# Shaping a nanobody against a head decoration protein

The target is a head decoration protein from Gammaproteobacteria, or possibly one domain of it. Its binding site consists mostly of loops, with exposed backbone beside a hydrophobic patch.

Target sequence: MSLKVQVPNAGHYIKMEAGSISRDKVTFSGGVFMPGEVYAVVASKAVKLDFAASSGAELAKGIAYAYVDASAADAEGVATTRLTEVNLNGLTLPDGYTAPNLASAVAELAKSHIVVRGV

Starting nanobody: QVQLQESGGGLVQPGGSLRLSCAASGFTFEYSIMSWVRQAPGEGREWVSTINSGGGATYYADSVEGRFTIARDNVKNTLYLLMDSLKSDDTAVYYCARGSGFFSISGLKYWGQGTQVTVSS

Predicted starting complex, target first:
Amino acid sequence: MSLKVQVPNAGHYIKMEAGSISRDKVTFSGGVFMPGEVYAVVASKAVKLDFAASSGAELAKGIAYAYVDASAADAEGVATTRLTEVNLNGLTLPDGYTAPNLASAVAELAKSHIVVRGV
Amino acid sequence: QVQLQESGGGLVQPGGSLRLSCAASGFTFEYSIMSWVRQAPGEGREWVSTINSGGGATYYADSVEGRFTIARDNVKNTLYLLMDSLKSDDTAVYYCARGSGFFSISGLKYWGQGTQVTVSS
């Protein structure tokens, strides 16, 4: 395997976390996920966040910890799923998100005690 | 109306440095993913680098990693590409674009007119 894209280090977006319980292995589907990318969950899989969806793909659920290529087939990866303080600056949200989209993502992540800070 | 204007290109020697700028207007720059793309003579367009809306996540093509730095100033609505250790292979027109271009440039919606970078051997 040769990665042709140089990506941020795993966990670069994390300010603090409850180290042994904040991350899970999750199944990613439907694309390439970058470190710090906020994802949604549909049918128990991490999928690309899409604020225009109505399938559940519009709801922010977790953050990809490291690079995962799920473009050809589902792939396992590590994600921040709870109990973590994160820098907004390091998160990737869908291009052109709106202020209401950000507020929604922050509120959804807070349900699992993922706290987004504006620095 | 979306406007992207690149500047800072020119003629440089191999090993030289350039800083490209892209002035953005007509959209909410601070919420946008931004990319640099280049096109060498006779070649297709090649993704170079992407930066997330906040600037804390940066992405590079393998061919430029370690030599190029993407940056943004959300107060000035300006995207930058700092190019060091330039090689003749870097000769191209460089475009600023809105959106993420890694793995596919088809997701890039708005493009500037480009700025020429020429690295003479």

Residues are numbered sequentially along each chain, not by an antibody scheme. The nanobody's binding loops, CDR1, CDR2 and CDR3, all meet the target stretch from N89 to A99. CDR2 and CDR3 also cover the patch around target V5, V7 and M34, while the framework lies along target K4 to Q6.

All structures and binding effects here are computed, and confirming them would take experiments. Each candidate adds binder mutations to the best design so far and is compared with it.

## CDR1, CDR2 and CDR3 on the target loops

The first candidate is Y31S+S53F+G56S. Binder Y31 lies against target Y97, T98 and A99 and shares a backbone hydrogen bond with G96. Binder S53 hydrogen-bonds to target Y97, and binder G56 pairs with the backbone of target N89. The candidate ranks lower than the start and has no reliable binding pose. Losing an aromatic surface or replacing a small polar group with a bulky ring could be responsible, but the effects cannot be separated.

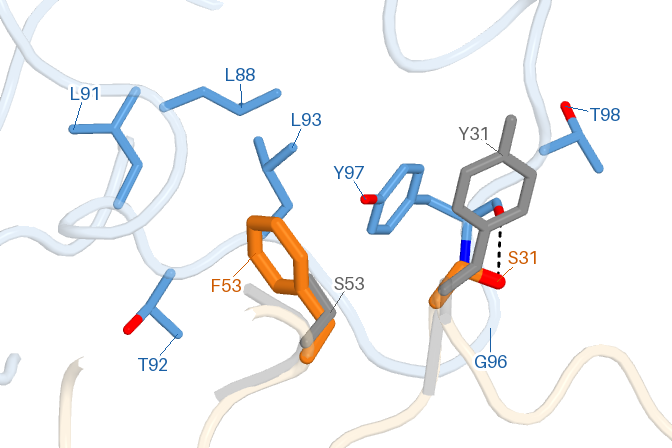
Y31S and S53F, with old side chains in gray and new ones in orange, near target G96, Y97 and T98 in blue. Dashes in these pictures mark polar contacts in a single prediction; the text goes by what most predictions agree on, which may be fewer bonds.

In A57S+F103I, binder A57 only grazes the target around H12 and G90, while binder F103 rests on target V5, V32 and M34. The pair ranks higher and is carried forward. The new serine hydrogen-bonds to target H12 and the G90 backbone, and the isoleucine keeps only target V32. A small hydroxyl plausibly suits these polar partners, although neither mutation is tested alone.

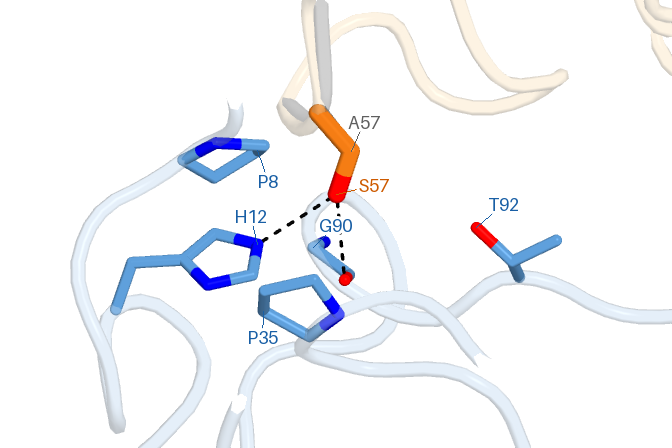
A57S beside target H12, G90 and T92.

Next comes I33L+G56V+S100E. Binder I33 touches target D95 and hydrogen-bonds to it through its own backbone, binder G56 bonds to the target N89 backbone, and binder S100 has no lasting partner. Predicted binding improves, making this the best design so far. The leucine and valine keep those bonds while adding packing, on target T92 and on target N89 and G90 respectively. The glutamate lies against target P94 and D95 and hydrogen-bonds to the D95 backbone. Together they seem to cover this stretch more fully.

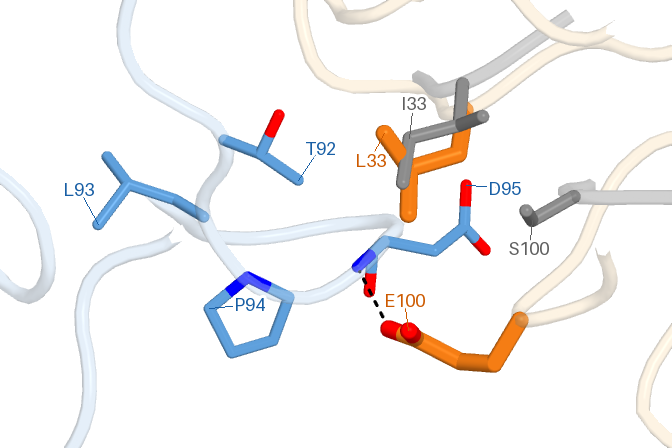
I33L and S100E with target T92, P94 and D95.

G54L+Y59I changes a glycine that brushes target N89 and a tyrosine that covers target V7, P8 and M34 and hydrogen-bonds to the P35 backbone. It ranks far lower and is dropped. With no dependable placement on the target, the cause is uncertain: isoleucine may be a poor substitute for a flat ring, or leucine may strain the CDR2 turn.

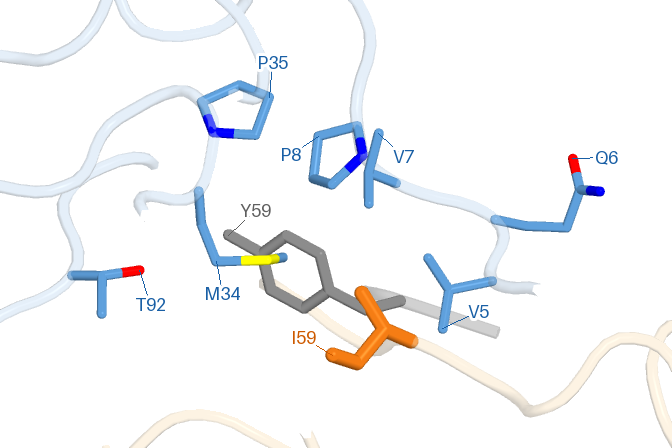
Y59I near target V7, P8, M34 and P35.

I103F restores the original residue where the isoleucine now touches target V5. This candidate is predicted to bind better and becomes the best design so far. The ring reaches target V5, V7, M34 and Y67, and neighboring binder F102 gains target T92, although some contacts elsewhere lapse, including the bond from binder Y59 to target P35. This single mutation isolates a preference for phenylalanine, probably because its broad face spans more of the hydrophobic patch.

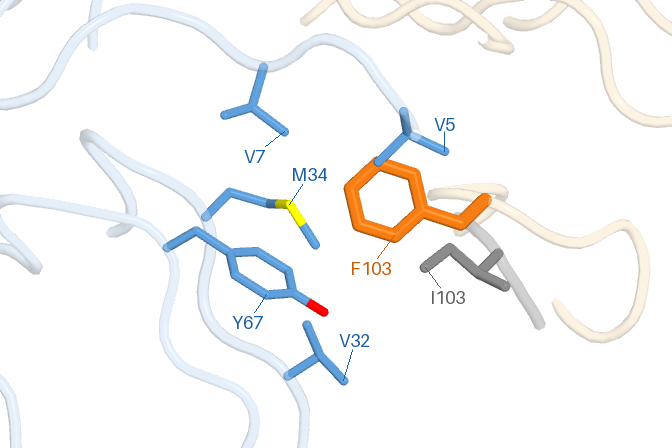
I103F among target V5, V7, M34 and Y67.

## The CDR2 turn and the aromatic contacts

G54L+G55V replaces adjacent glycines, each in only glancing contact with target N89. The result ranks far lower, and no convincing complex emerges. Glycine allows backbone angles that other residues resist, so the turn may depend on one or both for its shape.

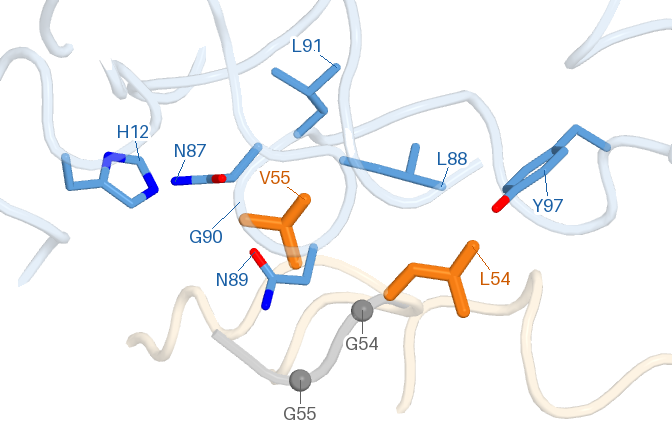
G54L and G55V laid onto the earlier design's pose, near target L88, N89 and G90.

Y31K+Y59F+F102K alters a ring in each binding loop. Binder Y31 meets target G96, Y97 and T98, binder Y59 covers target V7, P8 and M34, and binder F102 touches target M34 and T92. Predicted binding is far worse, with no trustworthy pose. Flexible, charged lysines may replace aromatic packing poorly, and the role of the tyrosine hydroxyl at 59 remains unresolved.

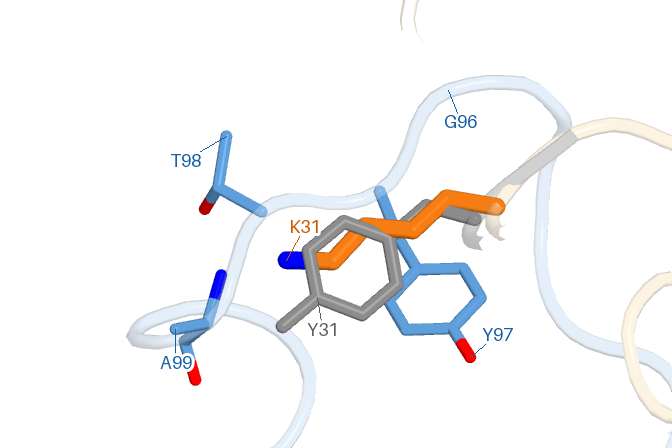
Y31K alongside target G96, Y97, T98 and A99.

G54H changes only the glycine that skims target N89. It ranks far lower. The histidine does settle against target L88 and N89, but binder V56 loses its packing on target G90, and binder E100 its packing on target D95. New contact is therefore no guarantee of improvement: a side chain here may distort the turn and shift the surrounding fit.

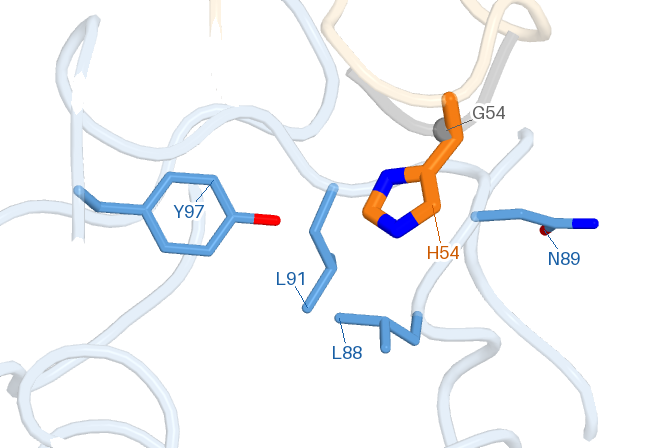
G54H next to target L88 and N89.

## Target D95 and the hydrophobic patch

R98N+E100S concerns residues that both lie against target D95, with binder R98 forming a salt bridge to it and binder E100 bonding to its backbone. The candidate is predicted to bind much worse. The asparagine still hydrogen-bonds to target D95, but the serine finds no stable partner. Short, neutral side chains probably lack the charge pairing and reach that this spot favors, though each mutation's share is unknown.

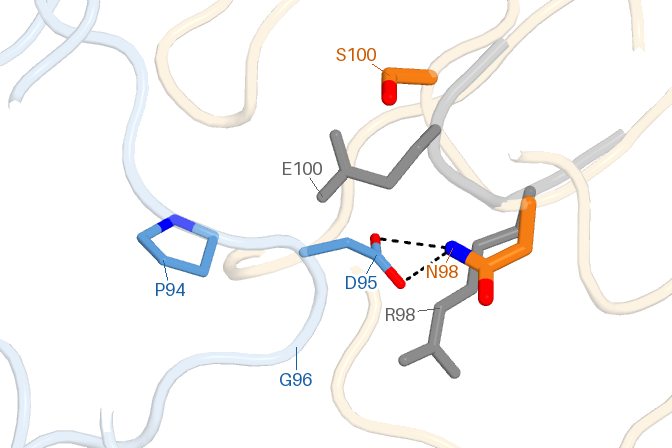
R98N and E100S around target P94, D95 and G96.

F103S puts serine in place of the ring that spans target V5, V7, M34 and Y67. This ranks far below the best design so far. The serine merely brushes target V32, and is presumably too small and polar to cover the patch.

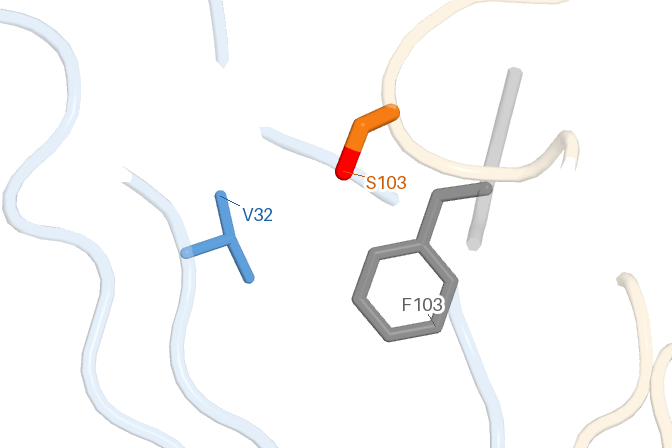
F103S near target V32, with the old binder laid onto the new pose.

In T58L+Y59W, binder T58 sits at the fringe of target Q6, V7 and P8, while binder Y59 rests on target V7, P8 and M34. The pair ranks lower. Both new residues keep the same partners, while binder F103 gains target V32 and binder E100 loses its packing on target D95. These contacts do not clearly explain the decline.

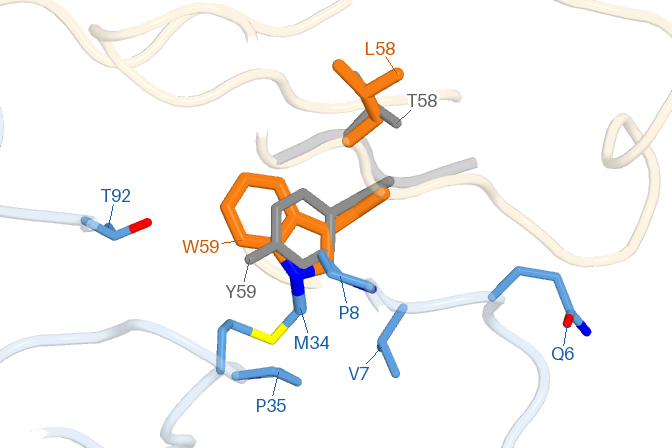
T58L and Y59W by target Q6, V7, P8 and M34.

V56G+S57A+F103Y reverses earlier CDR2 mutations and adds a hydroxyl to a CDR3 ring. Binder V56 touches target N89 and G90, binder S57 bonds to target H12 and G90, and binder F103 covers the hydrophobic patch. Modelled binding is far worse, and the pose is uncertain. The reversions remove packing and hydrogen-bonding groups, and the new hydroxyl may be costly to bury, so any of them could contribute.

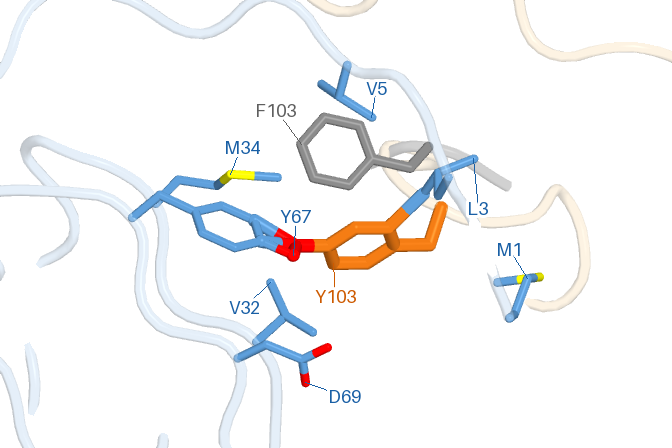
F103Y with target V5, V32, M34 and Y67.

## CDR1 and the base of CDR3

S32R+R98H changes a serine at the edge of target D95 and G96, along with the arginine that forms the salt bridge to target D95. It ranks far lower and cannot be placed reliably. Histidine is shorter and usually neutral, and an arginine added in CDR1 may be poorly positioned to take over the pairing.

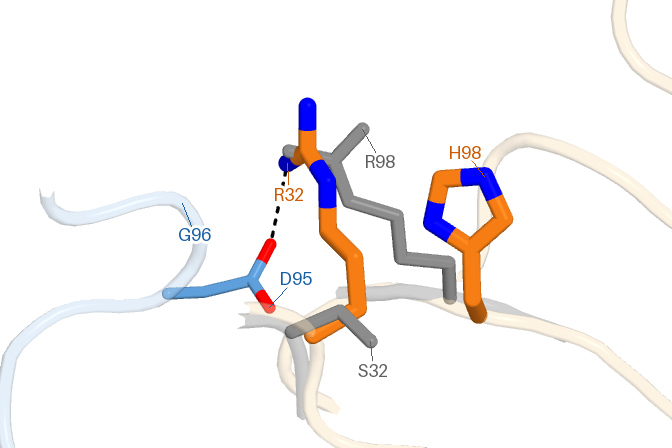
S32R and R98H near target D95 and G96.

E30Y+S32K+L33Y lies wholly in CDR1. Binder E30 scarcely reaches target Y97, binder S32 grazes target D95 and G96, and binder L33 packs against and hydrogen-bonds to target D95. The candidate is predicted to bind far worse, with no well-defined complex. The larger side chains might crowd a loop whose backbone needs to approach the target closely.

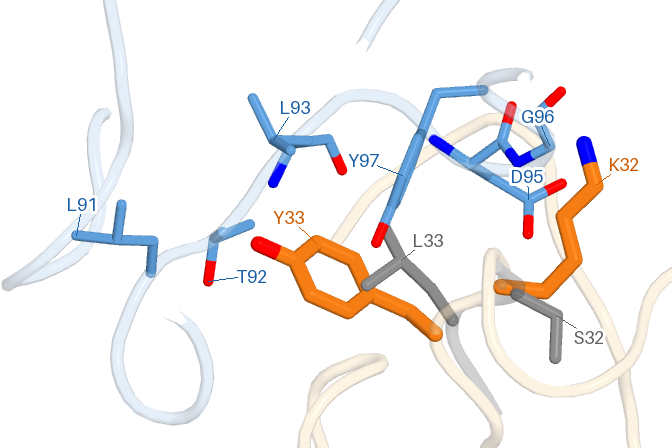
S32K and L33Y laid onto the earlier design's pose, beside target T92, D95 and G96.

G54V+S57G replaces the glycine near target N89 and the serine that hydrogen-bonds to target H12 and G90. It ranks much lower, and its position on the target is unresolved. A branched valine could strain the turn, while glycine at 57 gives up the hydroxyl.

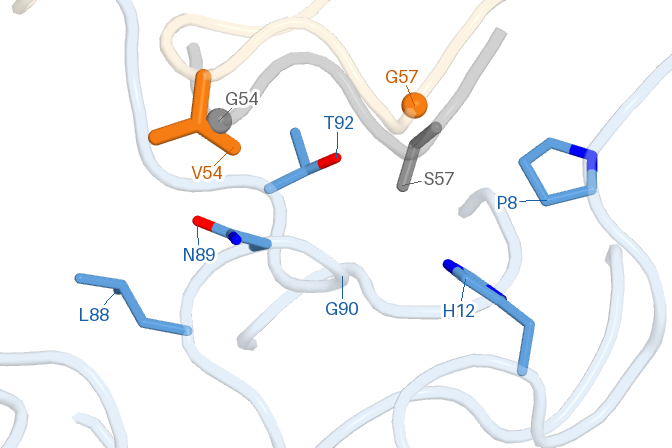
G54V and S57G with target H12, N89 and G90.

G99K changes a glycine that hardly contacts target D95. Predicted binding is far worse, and no credible pose results. Although lysine could in principle pair with the aspartate, a long side chain between binder R98 and E100 may disturb the loop that positions them.

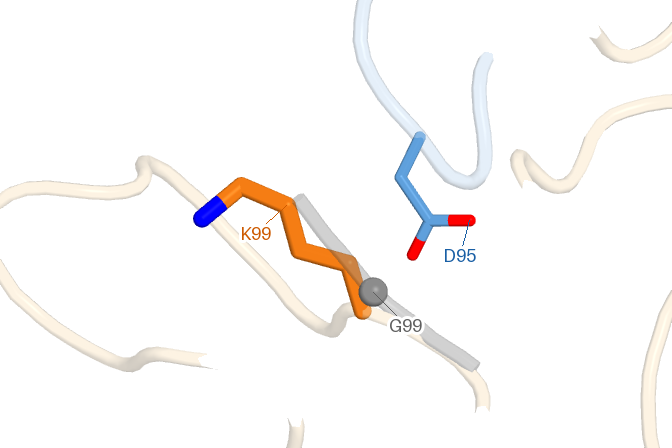
G99K laid onto the earlier design's pose, near target D95.

## The whole interface

The best design overall is the one produced by restoring binder F103. It carries I33L+G56V+A57S+S100E relative to the start, ranks far higher than that design, and has a confidently predicted interface.

Final nanobody: QVQLQESGGGLVQPGGSLRLSCAASGFTFEYSLMSWVRQAPGEGREWVSTINSGGVSTYYADSVEGRFTIARDNVKNTLYLLMDSLKSDDTAVYYCARGEGFFSISGLKYWGQGTQVTVSS

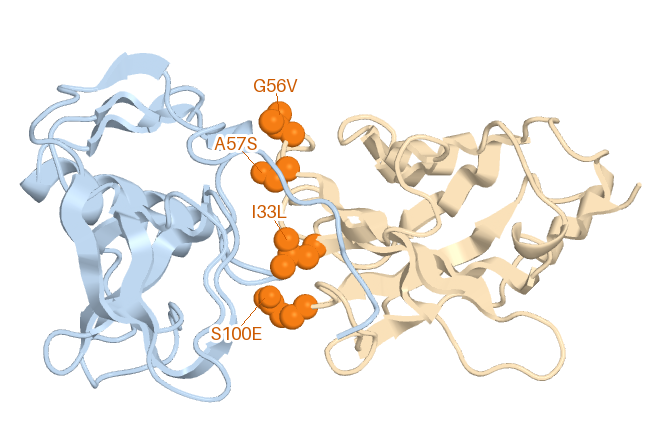
The final complex, with the target in pale blue, the binder in pale orange and side chains that differ from the start as orange spheres.

The predictions favor aromatic cover for the target's hydrophobic patch. The clearest case is binder F103, which outranks both isoleucine and serine, with binder W47, Y59 and F102 packing nearby. Around target D95, they favor a positive arginine at binder 98, a glutamate at 100 long enough to reach the backbone, and an aliphatic leucine at 33. Near target N89 and G90, they favor a compact valine at binder 56 and a small hydroxyl at 57. Apart from position 103, these preferences rest on combined mutations or on contacts alone.

Binder Y31 supplies an aromatic contact with target Y97 and T98, and binder N52, S53, Y60 and D62 supply hydrogen bonds, mostly to target backbone. The predictions argue against trading the interface rings for small or charged residues, removing the salt bridge, or crowding CDR1. They also favor keeping glycine at binder 54 and 99, positions that make little contact but probably help their loops fit the target.